The target is an alpha fucosidase A-like C-terminal domain-containing protein from Actinomycetes, and the sequence used here may be a single domain of it. The binding site spans several strands and their connecting loops, where arginines sit among prolines, aromatic rings and a few acidic residues.

Target sequence: MLLQSHLGTIDVLPALPGAWEDGSVDGLKARGAFTVGATWRAGDPTEIRLTSAKGGKAVLRHEAFRGEVRVYRDNGRPAGFSTDGDALRLPTRAGVTYRIVPQG

The binder is an antibody Fv with a heavy chain (HC) and a light chain (LC).

Starting design: VH: QVQLQQSGPRLVRPSQTLSLTCAISGDSISSDFVVWSWIRQSPSRGLEWLGNTSLYYPWGDDYAVSVKSRITVNPDTSRNQFTLQLNSVTPEDTALYYCARVAAIKDREDAVFDYWGQGTLVTVSS VL: QSALTQPASVSGSPGQSITISCTGTSSDVGNLNGLSWYQQHPDKAPKVLLYEVSKRLSGVSSRFSGSKSGNTASLTISGLQAEDQADYHCSSDAKSDSEVFGGGTKLTVL

Co-folded model of the target and the binder:
């Protein structure tokens, strides 16, 4: 299971198989008209991509969000967000893709 | 208090490279929620965004379409500063150049240029 | 022409209200929901007044307000004061560039 979208949250890489140490995925649909992609290395996400078709607040979960995270729009502008434990809350603009970059 | 201090030559000959430096105090070039930017201003074109730099892999820098073939914006984390290099300048590149911080507003969709350098008037002429 | 069009100049008398428009002229700038306004006094760098059309930064007077209708954003300055004489620039993100500025509007206080 590479993405779960239940109860108003988007669980990113909740069950990454051990044989998939490195990889990437795109085009995963989530509730709220979000499309999600992820790139991971050694089991850890290095980039999560979120496309917002209709705007609205996205809530993503991963243990990496307990650490330092940076978020940008696809044009390079910084994006505002907040974290609470493993949850990352991101207000989104319709038609915009965001890059979420855990720092380790 | 965040301050941006610009330095660099004010006269550049055509075909040469325009180089400017922006030194940051009161903040880190590596700070969260920000990127660092160059903007210029001329009577004919008004304010014109030129580009941002980022320190983040796998990301490259982001440049305005009008200058992207000639521009480089480089961070220098050891000196807490960043530079503008604009190659092959012409008199059309004569302008007042600013560096600025672009800051995301927490929990908002937007970002603003919240701190600016003092400005450097650069003249390109023979 | 910039993708954001502003009048070249506007004027008003002290105590009056004035409005400066900023119109998106192409799909490059979209619906202007992220439009910002900057004030620039002579020989100074711009200073941000509003973001997201109508939201004021801390320390900005409530005499400055913003609105949007269709593809036109407006900055309104009420209770005009001599110190409001400045250039005013709108800005927005765009599809092609991270930032686009309007051509600027010179406000004269009579």
């Amino acid at each position: 299971m590479l993405l779960q979208s239940h109860l108003g949250t988007i669980d990113v890489l909740p069950a990454l198989p051990g044989a998939w140490e490195d990889g990437s995925v795109d085009g995963l649909k989530a509730r709220g008209a979000f499309t999600v992609g992820a790139t991971w290395r050694a089991g850890d996400p290095t980039e999560i991509r979120l496309t917002s078709a209709k705007g609205g607040k996205a809530v993503l979960r991963h243990e990496a969000f307990r650490g330092e995270v940076r978020v940008y729009r696809d044009n390079g502008r910084p994006a505002g967000f907040s974290t609470d434990g493993d949850a990352l809350r991101l207000p989104t603009r319709a038609g915009v893709t965001y890059r979420i970059v855990p720092q380790g | 208090q965040v301050q941006l201090q610009q330095s660099g030559p004010r006269l550049v000959r055509p075909s040469q490279t325009l180089s400017l430096t922006c030194a940051i105090s009161g903040d880190s070039i590596s700070s969260d929620f920000v990127v660092w930017s160059w903007i210029r201003q001329s009577p004919s074109r008004g304010l014109e965004w030129l580009g941002n730099t980022s320190l983040y892999y796998p990301w490259g820098d982001d440049y305005a379409v009008s200058v992207k073939s000639r521009i480089t914006v480089n961070p220098d984390t050891s000196r807490n500063q960043f530079t503008l290099q604009l190659n092959s300048v012409t008199p059309e590149d004569t302008a007042l150049y600013y560096c600025a911080r672009v800051a995301a507003i927490k929990d908002r969709e937007d970002a603003v240029f919240d701190y600016w350098g003092q400005g450097t008037l650069v003249t390109v002429s023979s | 022409q910039s993708a954001l069009t502003q009048p070249a100049s506007v004027s008003g008398s002290p105590g009056q209200s004035i409005t400066i428009s900023c119109t998106g002229t192409s799909s490059d700038v979209g619906n202007l929901n992220g439009l910002s306004w900057y004030q620039q006094h002579p020989d100074k760098a711009p200073k941000v007044l509003l973001y997201e059309v109508s939201k004021r930064l801390s320390g900005v007077s409530s005499r400055f307000s913003g609105s949007k209708s269709g593809n036109t954003a407006s900055l309104t300055i009420s209770g005009l004061q001599a110190e409001d004489q400045a250039d005013y620039h709108c800005s927005s993100d765009a599809k092609s560039d991270s930032e686009v500025f309007g051509g600027g509007t010179k406000l004269t206080v009579l």

Numbering runs sequentially along each chain, not by an antibody scheme. All structures and binding effects below come from computation, not experiment, and may be mistaken.

## Variant 1: HC R108P

HC R108P, in CDR-H3, is predicted to bind worse than the starting design. The arginine only grazes target G80 and P91, and the proline variant cannot be placed on the target with confidence. With so little contact to lose, the cost may lie in the backbone, which proline constrains and deprives of a hydrogen bond donor. The starting design stays.

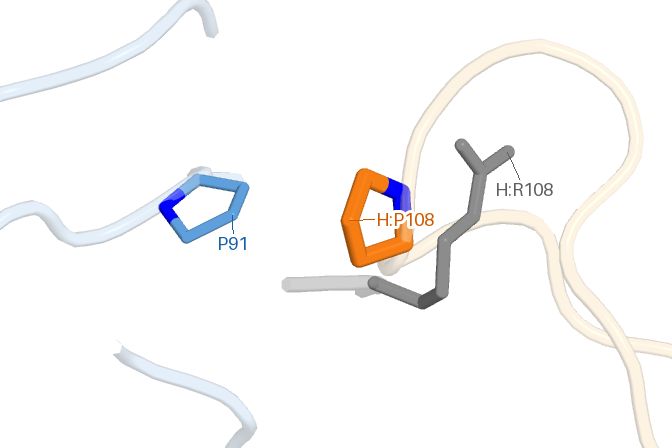
HC R108P near target P91, with the old side chain in gray, the new one in orange and target residues in blue. These views use one predicted model apiece and draw its polar contacts as dashes; the text counts only contacts that most of the models share.

## Variant 2: HC F33L

The CDR-H1 mutation HC F33L leaves predicted binding about the same. Leucine rests against target F81 as phenylalanine does, suggesting that this contact needs no aromatic ring on the binder's side. The salt bridge from HC D32 to target R70 disappears without an evident net cost. The mutation is not kept.

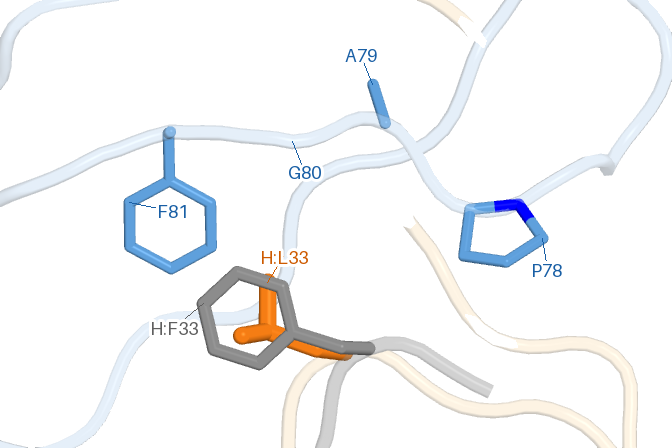
HC F33L beside target P78, A79, G80 and F81.

## Variant 3: LC D93Q

With LC D93Q in CDR-L3, the predicted effect is strongly negative. The aspartate forms salt bridges with target R73, R77 and R93, while the glutamine variant yields no reliable binding geometry. Glutamine can form hydrogen bonds but cannot offset the positive charge of clustered arginines, a likely reason for the drop. The aspartate stays.

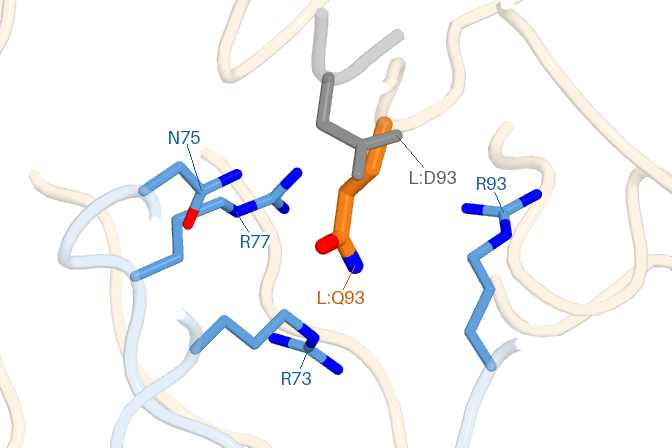
LC D93Q with target R73, N75, R77 and R93.

## Variant 4: HC F33N

Back in CDR-H1, HC F33N is predicted to boost binding. The small, polar asparagine lies against target F81, just as the phenylalanine does, so that contact alone does not explain the gain. The new interactions are in CDR-H3: HC D107 makes a backbone-to-backbone hydrogen bond with target F81, and HC D110 gains a salt bridge to target R93. Asparagine may let that loop settle more favorably than either bulkier, hydrophobic residue does. This becomes the best design so far.

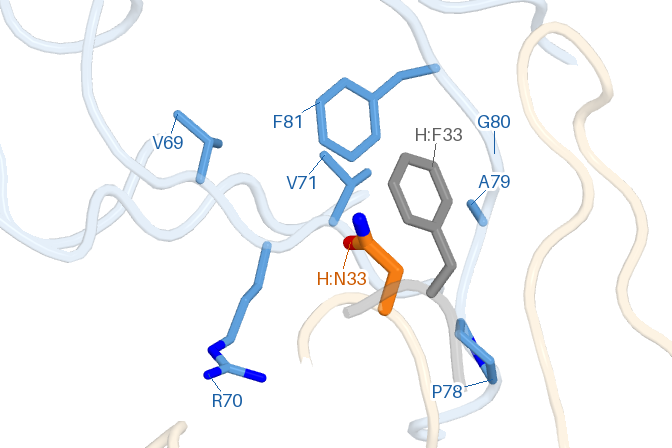
HC F33N with target V69 to V71 and P78 to F81.

## Variant 5: HC I105H

HC I105H, in CDR-H3, is inferior by the score to the best design so far. Both side chains merely brush target G80 and F81, so the effect seems indirect. Some contacts appear, including a salt bridge from HC D110 to target R73. However, the backbone bond between HC D107 and target F81 goes, as does the packing of HC V35 against target Y72 and HC Y57 against target R99. Isoleucine is retained.

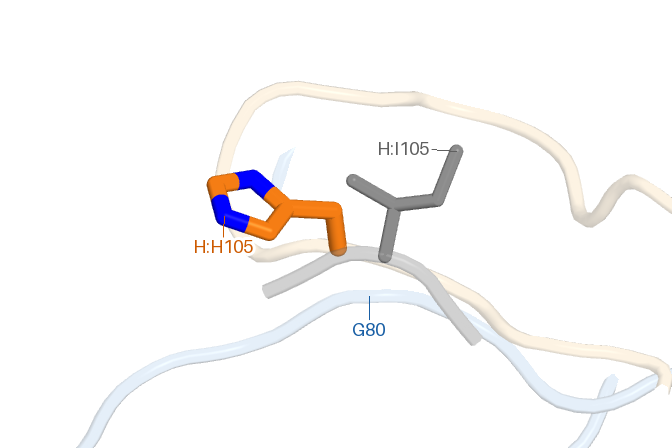
HC I105H next to target G80.

## Variant 6: HC V102E

The CDR-H3 variant HC V102E is predicted to bind far worse and is dropped. Valine sits against the ring of target P78, a good match of nonpolar surfaces. With glutamate, no convincing arrangement of the complex emerges. Although the target has many arginines, this spot probably forces the acid to shed water without offering it a charged partner.

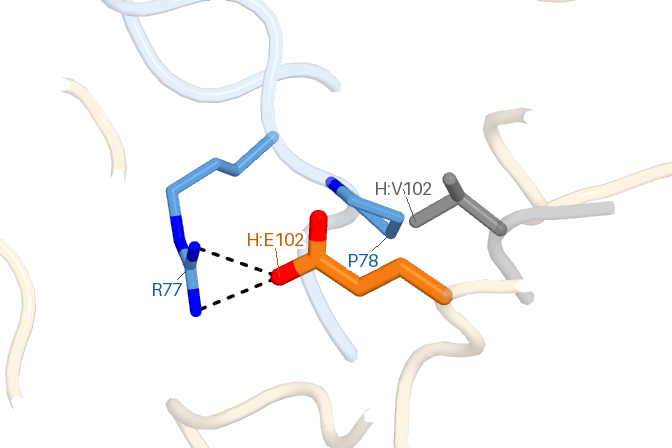
HC V102E beside target R77 and P78.

## Variant 7: HC D32Y

For HC D32Y in CDR-H1, the predicted effect is roughly neutral. The aspartate has a salt bridge to target R70 but also lies close to the like charge of target E68. Tyrosine keeps contact with both and reaches target Q103. Giving up an attraction while removing a repulsion may be an even trade. The best design so far is unchanged.

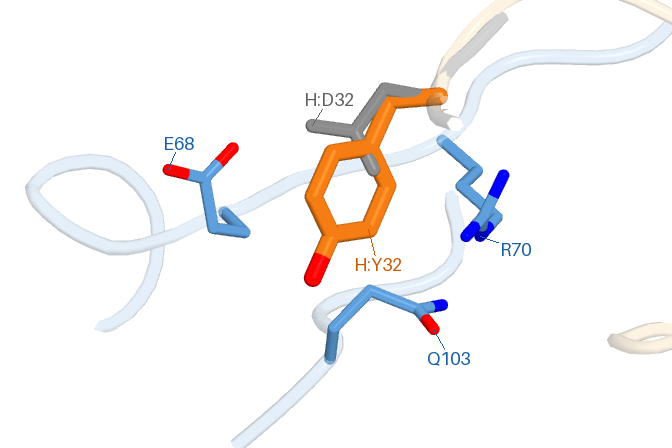
HC D32Y with target E68, R70 and Q103.

## Variant 8: LC D93E

Lengthening the CDR-L3 acid with LC D93E is predicted to diminish binding. Glutamate preserves the salt bridges to target R73, R77 and R93 and adds a hydrogen bond to target N75. Elsewhere, though, HC E109 exchanges its salt bridge to target R73 for a backbone hydrogen bond, HC D107 loses its backbone bond to target F81, and HC Y57 leaves target R99. Length seems to matter as well as charge, so aspartate remains.

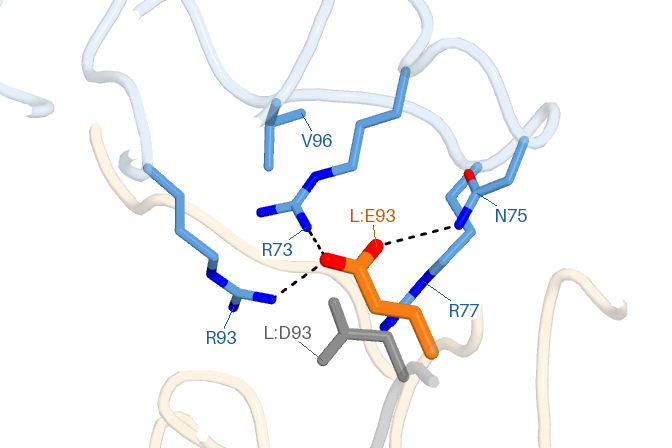
LC D93E among target R73, N75, R77, R93 and V96.

## Variant 9: HC A111V

HC A111V, in CDR-H3, is predicted to bind better. Both residues touch target R77 and P78, but branched valine offers more nonpolar surface and may fit more snugly. The alanine's backbone hydrogen bond to target R77 is lost, while HC E109 gains one. HC Y57 now meets target N75 and HC K106 meets target S82, although other contacts lapse, including HC V102 with target P78. The mutation is carried forward alongside HC F33N.

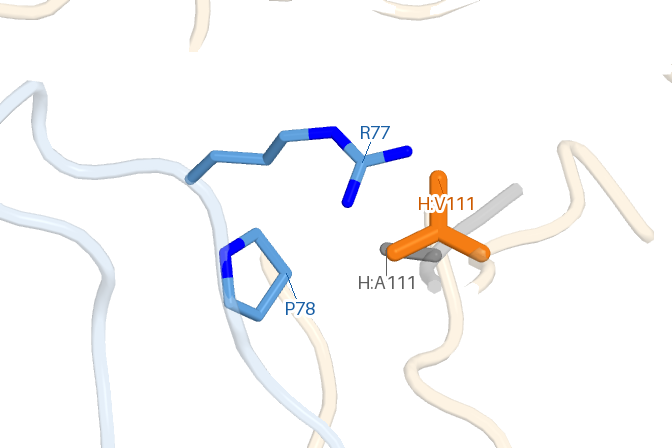
HC A111V beside target R77 and P78.

## Variant 10: HC D32A

Trimming a CDR-H1 side chain with HC D32A gives a variant that is superior by the score. In the design it builds on, the aspartate touches target R70 without a salt bridge, and alanine preserves that contact. The acid may therefore no longer be contributing much. Farther away, HC Y57 gains contact with target D74, HC D107 forms its backbone bond to target F81, and HC E109 forms a salt bridge with target R73. The alanine joins the best design so far.

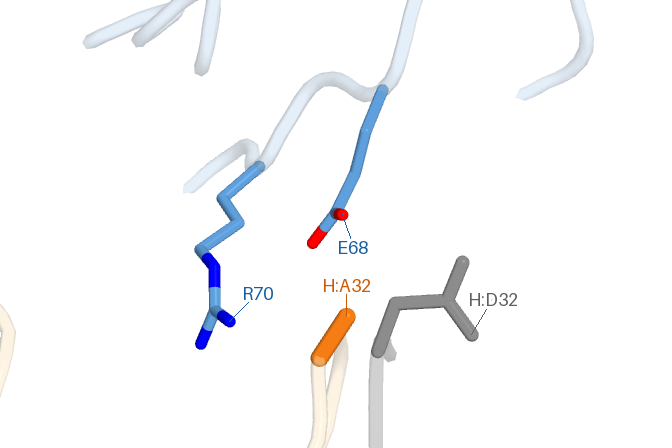
HC D32A near target E68 and R70.

## Variant 11: HC V111A

Restoring the original CDR-H3 residue with HC V111A has a negative predicted effect. Alanine recovers the backbone hydrogen bond to target R77 and still touches target P78, but it lacks valine's packing against the arginine. LC S98 also stops packing there, and HC K106 parts from target S82. This supports the idea that filling the space is worth more than that hydrogen bond. Valine stays.

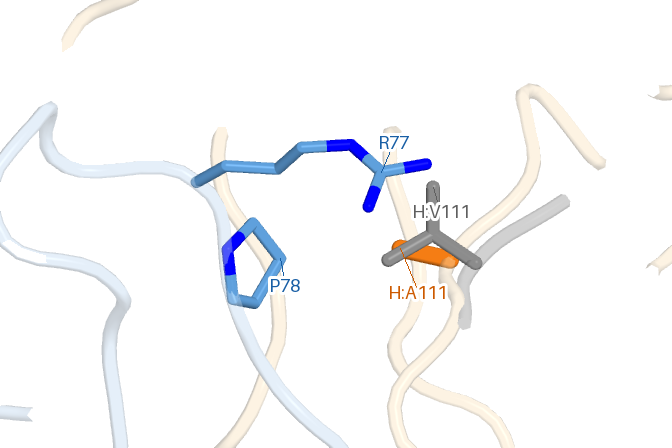
HC V111A with target R77 and P78.

## Variant 12: HC R108S

HC R108S, in CDR-H3, is predicted to bind about as well as the best design so far. In that design, the arginine forms a backbone-to-backbone hydrogen bond with target G80, and serine makes the same bond. The long, charged side chain thus appears dispensable, but the mutation brings no advantage and is set aside.

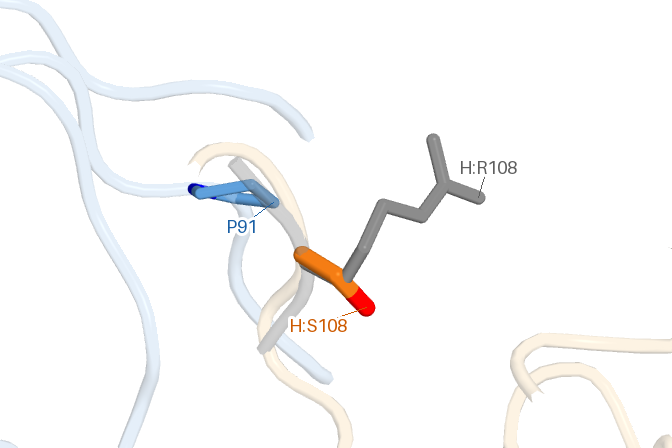
HC R108S near target P91.

## Variant 13: HC N52R

In CDR-H2, HC N52R is predicted to diminish binding. The asparagine has no consistent contact with the target, whereas arginine hydrogen bonds to the backbone of target N75 and leans on target G76. Meanwhile, LC S98 loses its hydrogen bond to target N75, HC E109 its salt bridge to target R73, and HC D107 its backbone bond to target F81. A large positive residue may unsettle this arginine-rich interface. It is not kept.

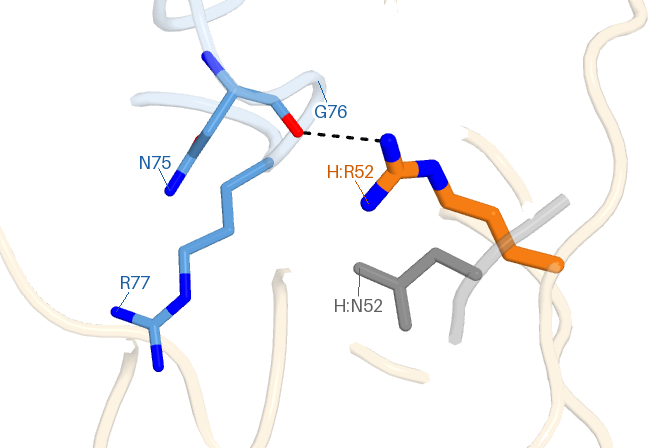
HC N52R with target N75, G76 and R77.

## Variant 14: LC E99Q

The CDR-L3 variant LC E99Q is inferior by the score. Glutamate forms a salt bridge with target R77, while the similarly sized but neutral glutamine hardly reaches it. LC D93 picks up a bridge to that arginine, but HC E109 loses its bridge to target R73. The acids seem to work as a network that cannot fully cover for a missing charge. Glutamate is retained.

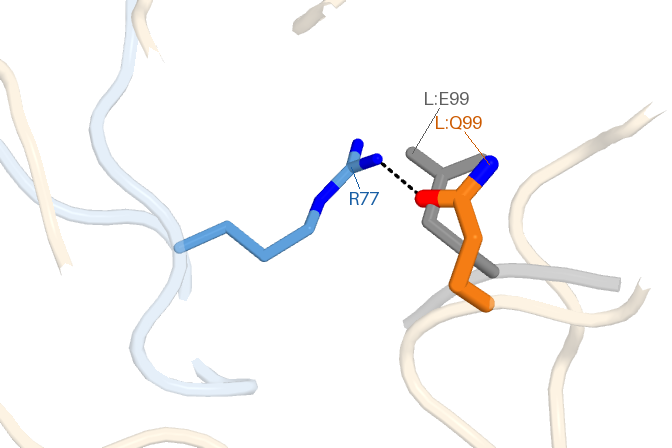
LC E99Q next to target R77.

## Variant 15: HC V111Y

With HC V111Y in CDR-H3, the antibody is predicted to bind far worse. Tyrosine touches target R77 and hydrogen bonds to it, but gives up valine's contact with target P78. HC E109 also loses its salt bridge to target R73 and both its hydrogen bond and packing with target Y98. The ring is probably too large for a space that valine fills well, and the mutation is discarded.

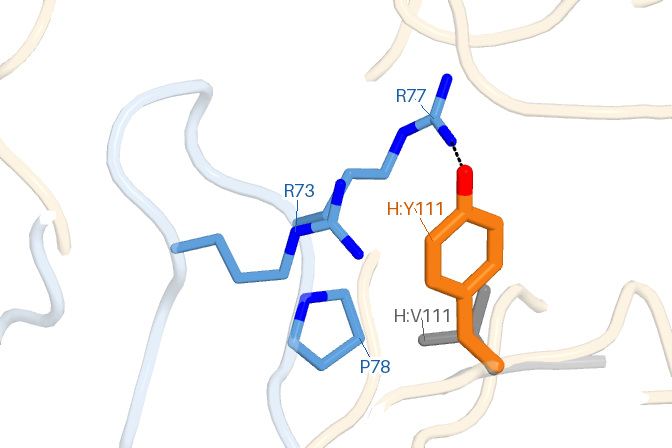
HC V111Y with target R73, R77 and P78.

## Variant 16: HC R108G

The predicted effect of HC R108G, in CDR-H3, is negative. Glycine loses the backbone bond to target G80 and only skims the surface. Next door, HC E109 loses its salt bridge to target R73 and its hydrogen bond to target Y98, and new hydrogen bonds from HC N33 and Y56 apparently do not compensate. Since serine is tolerated and proline is not, the loop may need a backbone that is neither too loose nor too constrained. Arginine stays.

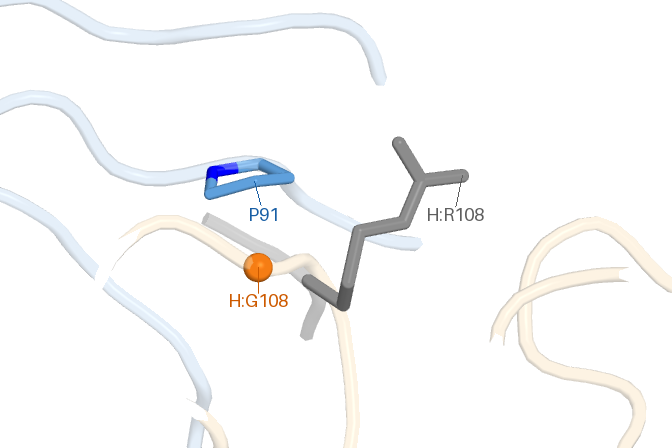
HC R108G near target P91.

## The resulting design

The best design overall carries HC D32A, F33N and A111V. It is predicted to bind far better than the starting design, with moderate confidence in the modelled interface.

Final design: VH: QVQLQQSGPRLVRPSQTLSLTCAISGDSISSANVVWSWIRQSPSRGLEWLGNTSLYYPWGDDYAVSVKSRITVNPDTSRNQFTLQLNSVTPEDTALYYCARVAAIKDREDVVFDYWGQGTLVTVSS VL: QSALTQPASVSGSPGQSITISCTGTSSDVGNLNGLSWYQQHPDKAPKVLLYEVSKRLSGVSSRFSGSKSGNTASLTISGLQAEDQADYHCSSDAKSDSEVFGGGTKLTVL

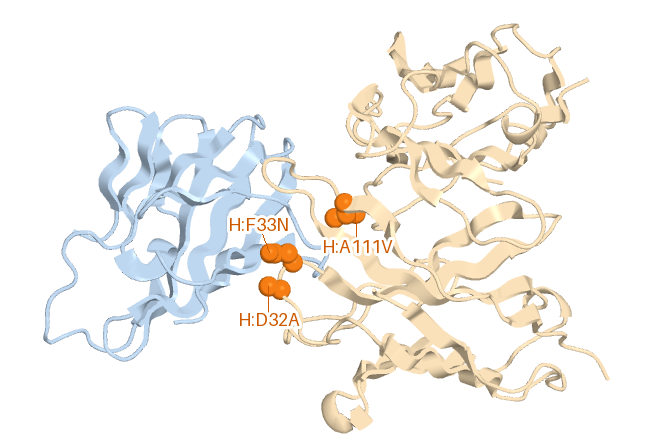
The whole final complex, with the target in pale blue, the binder in pale orange and side chains that differ from the start as orange spheres.

## What this target wants

The predictions favor acids facing target R73, R77 and R93. HC E109, HC D110, LC D93 and LC E99 supply them, and LC 93 does best with the short side chain of aspartate. Beside this cluster, target P78 suits compact nonpolar residues: valine is preferred to alanine and tyrosine at HC 111, and to glutamate at HC 102.

HC 107 to 109 pair their backbone with target G80 and F81, with either arginine or serine acceptable at HC 108. In CDR-H1, the predictions favor small residues, with HC A32 against target R70 and HC N33 against target F81. The aromatic HC Y56, Y57 and W59 cover the area around target Y72, N75 and R99, though no variant tests them.

The changes to avoid, as modelled, are neutralizing the LC acids, putting a charge or a large ring against target P78, and placing proline or glycine at HC 108. Histidine at HC 105 and arginine at HC 52 are also disfavored, each adding contacts while existing ones are lost.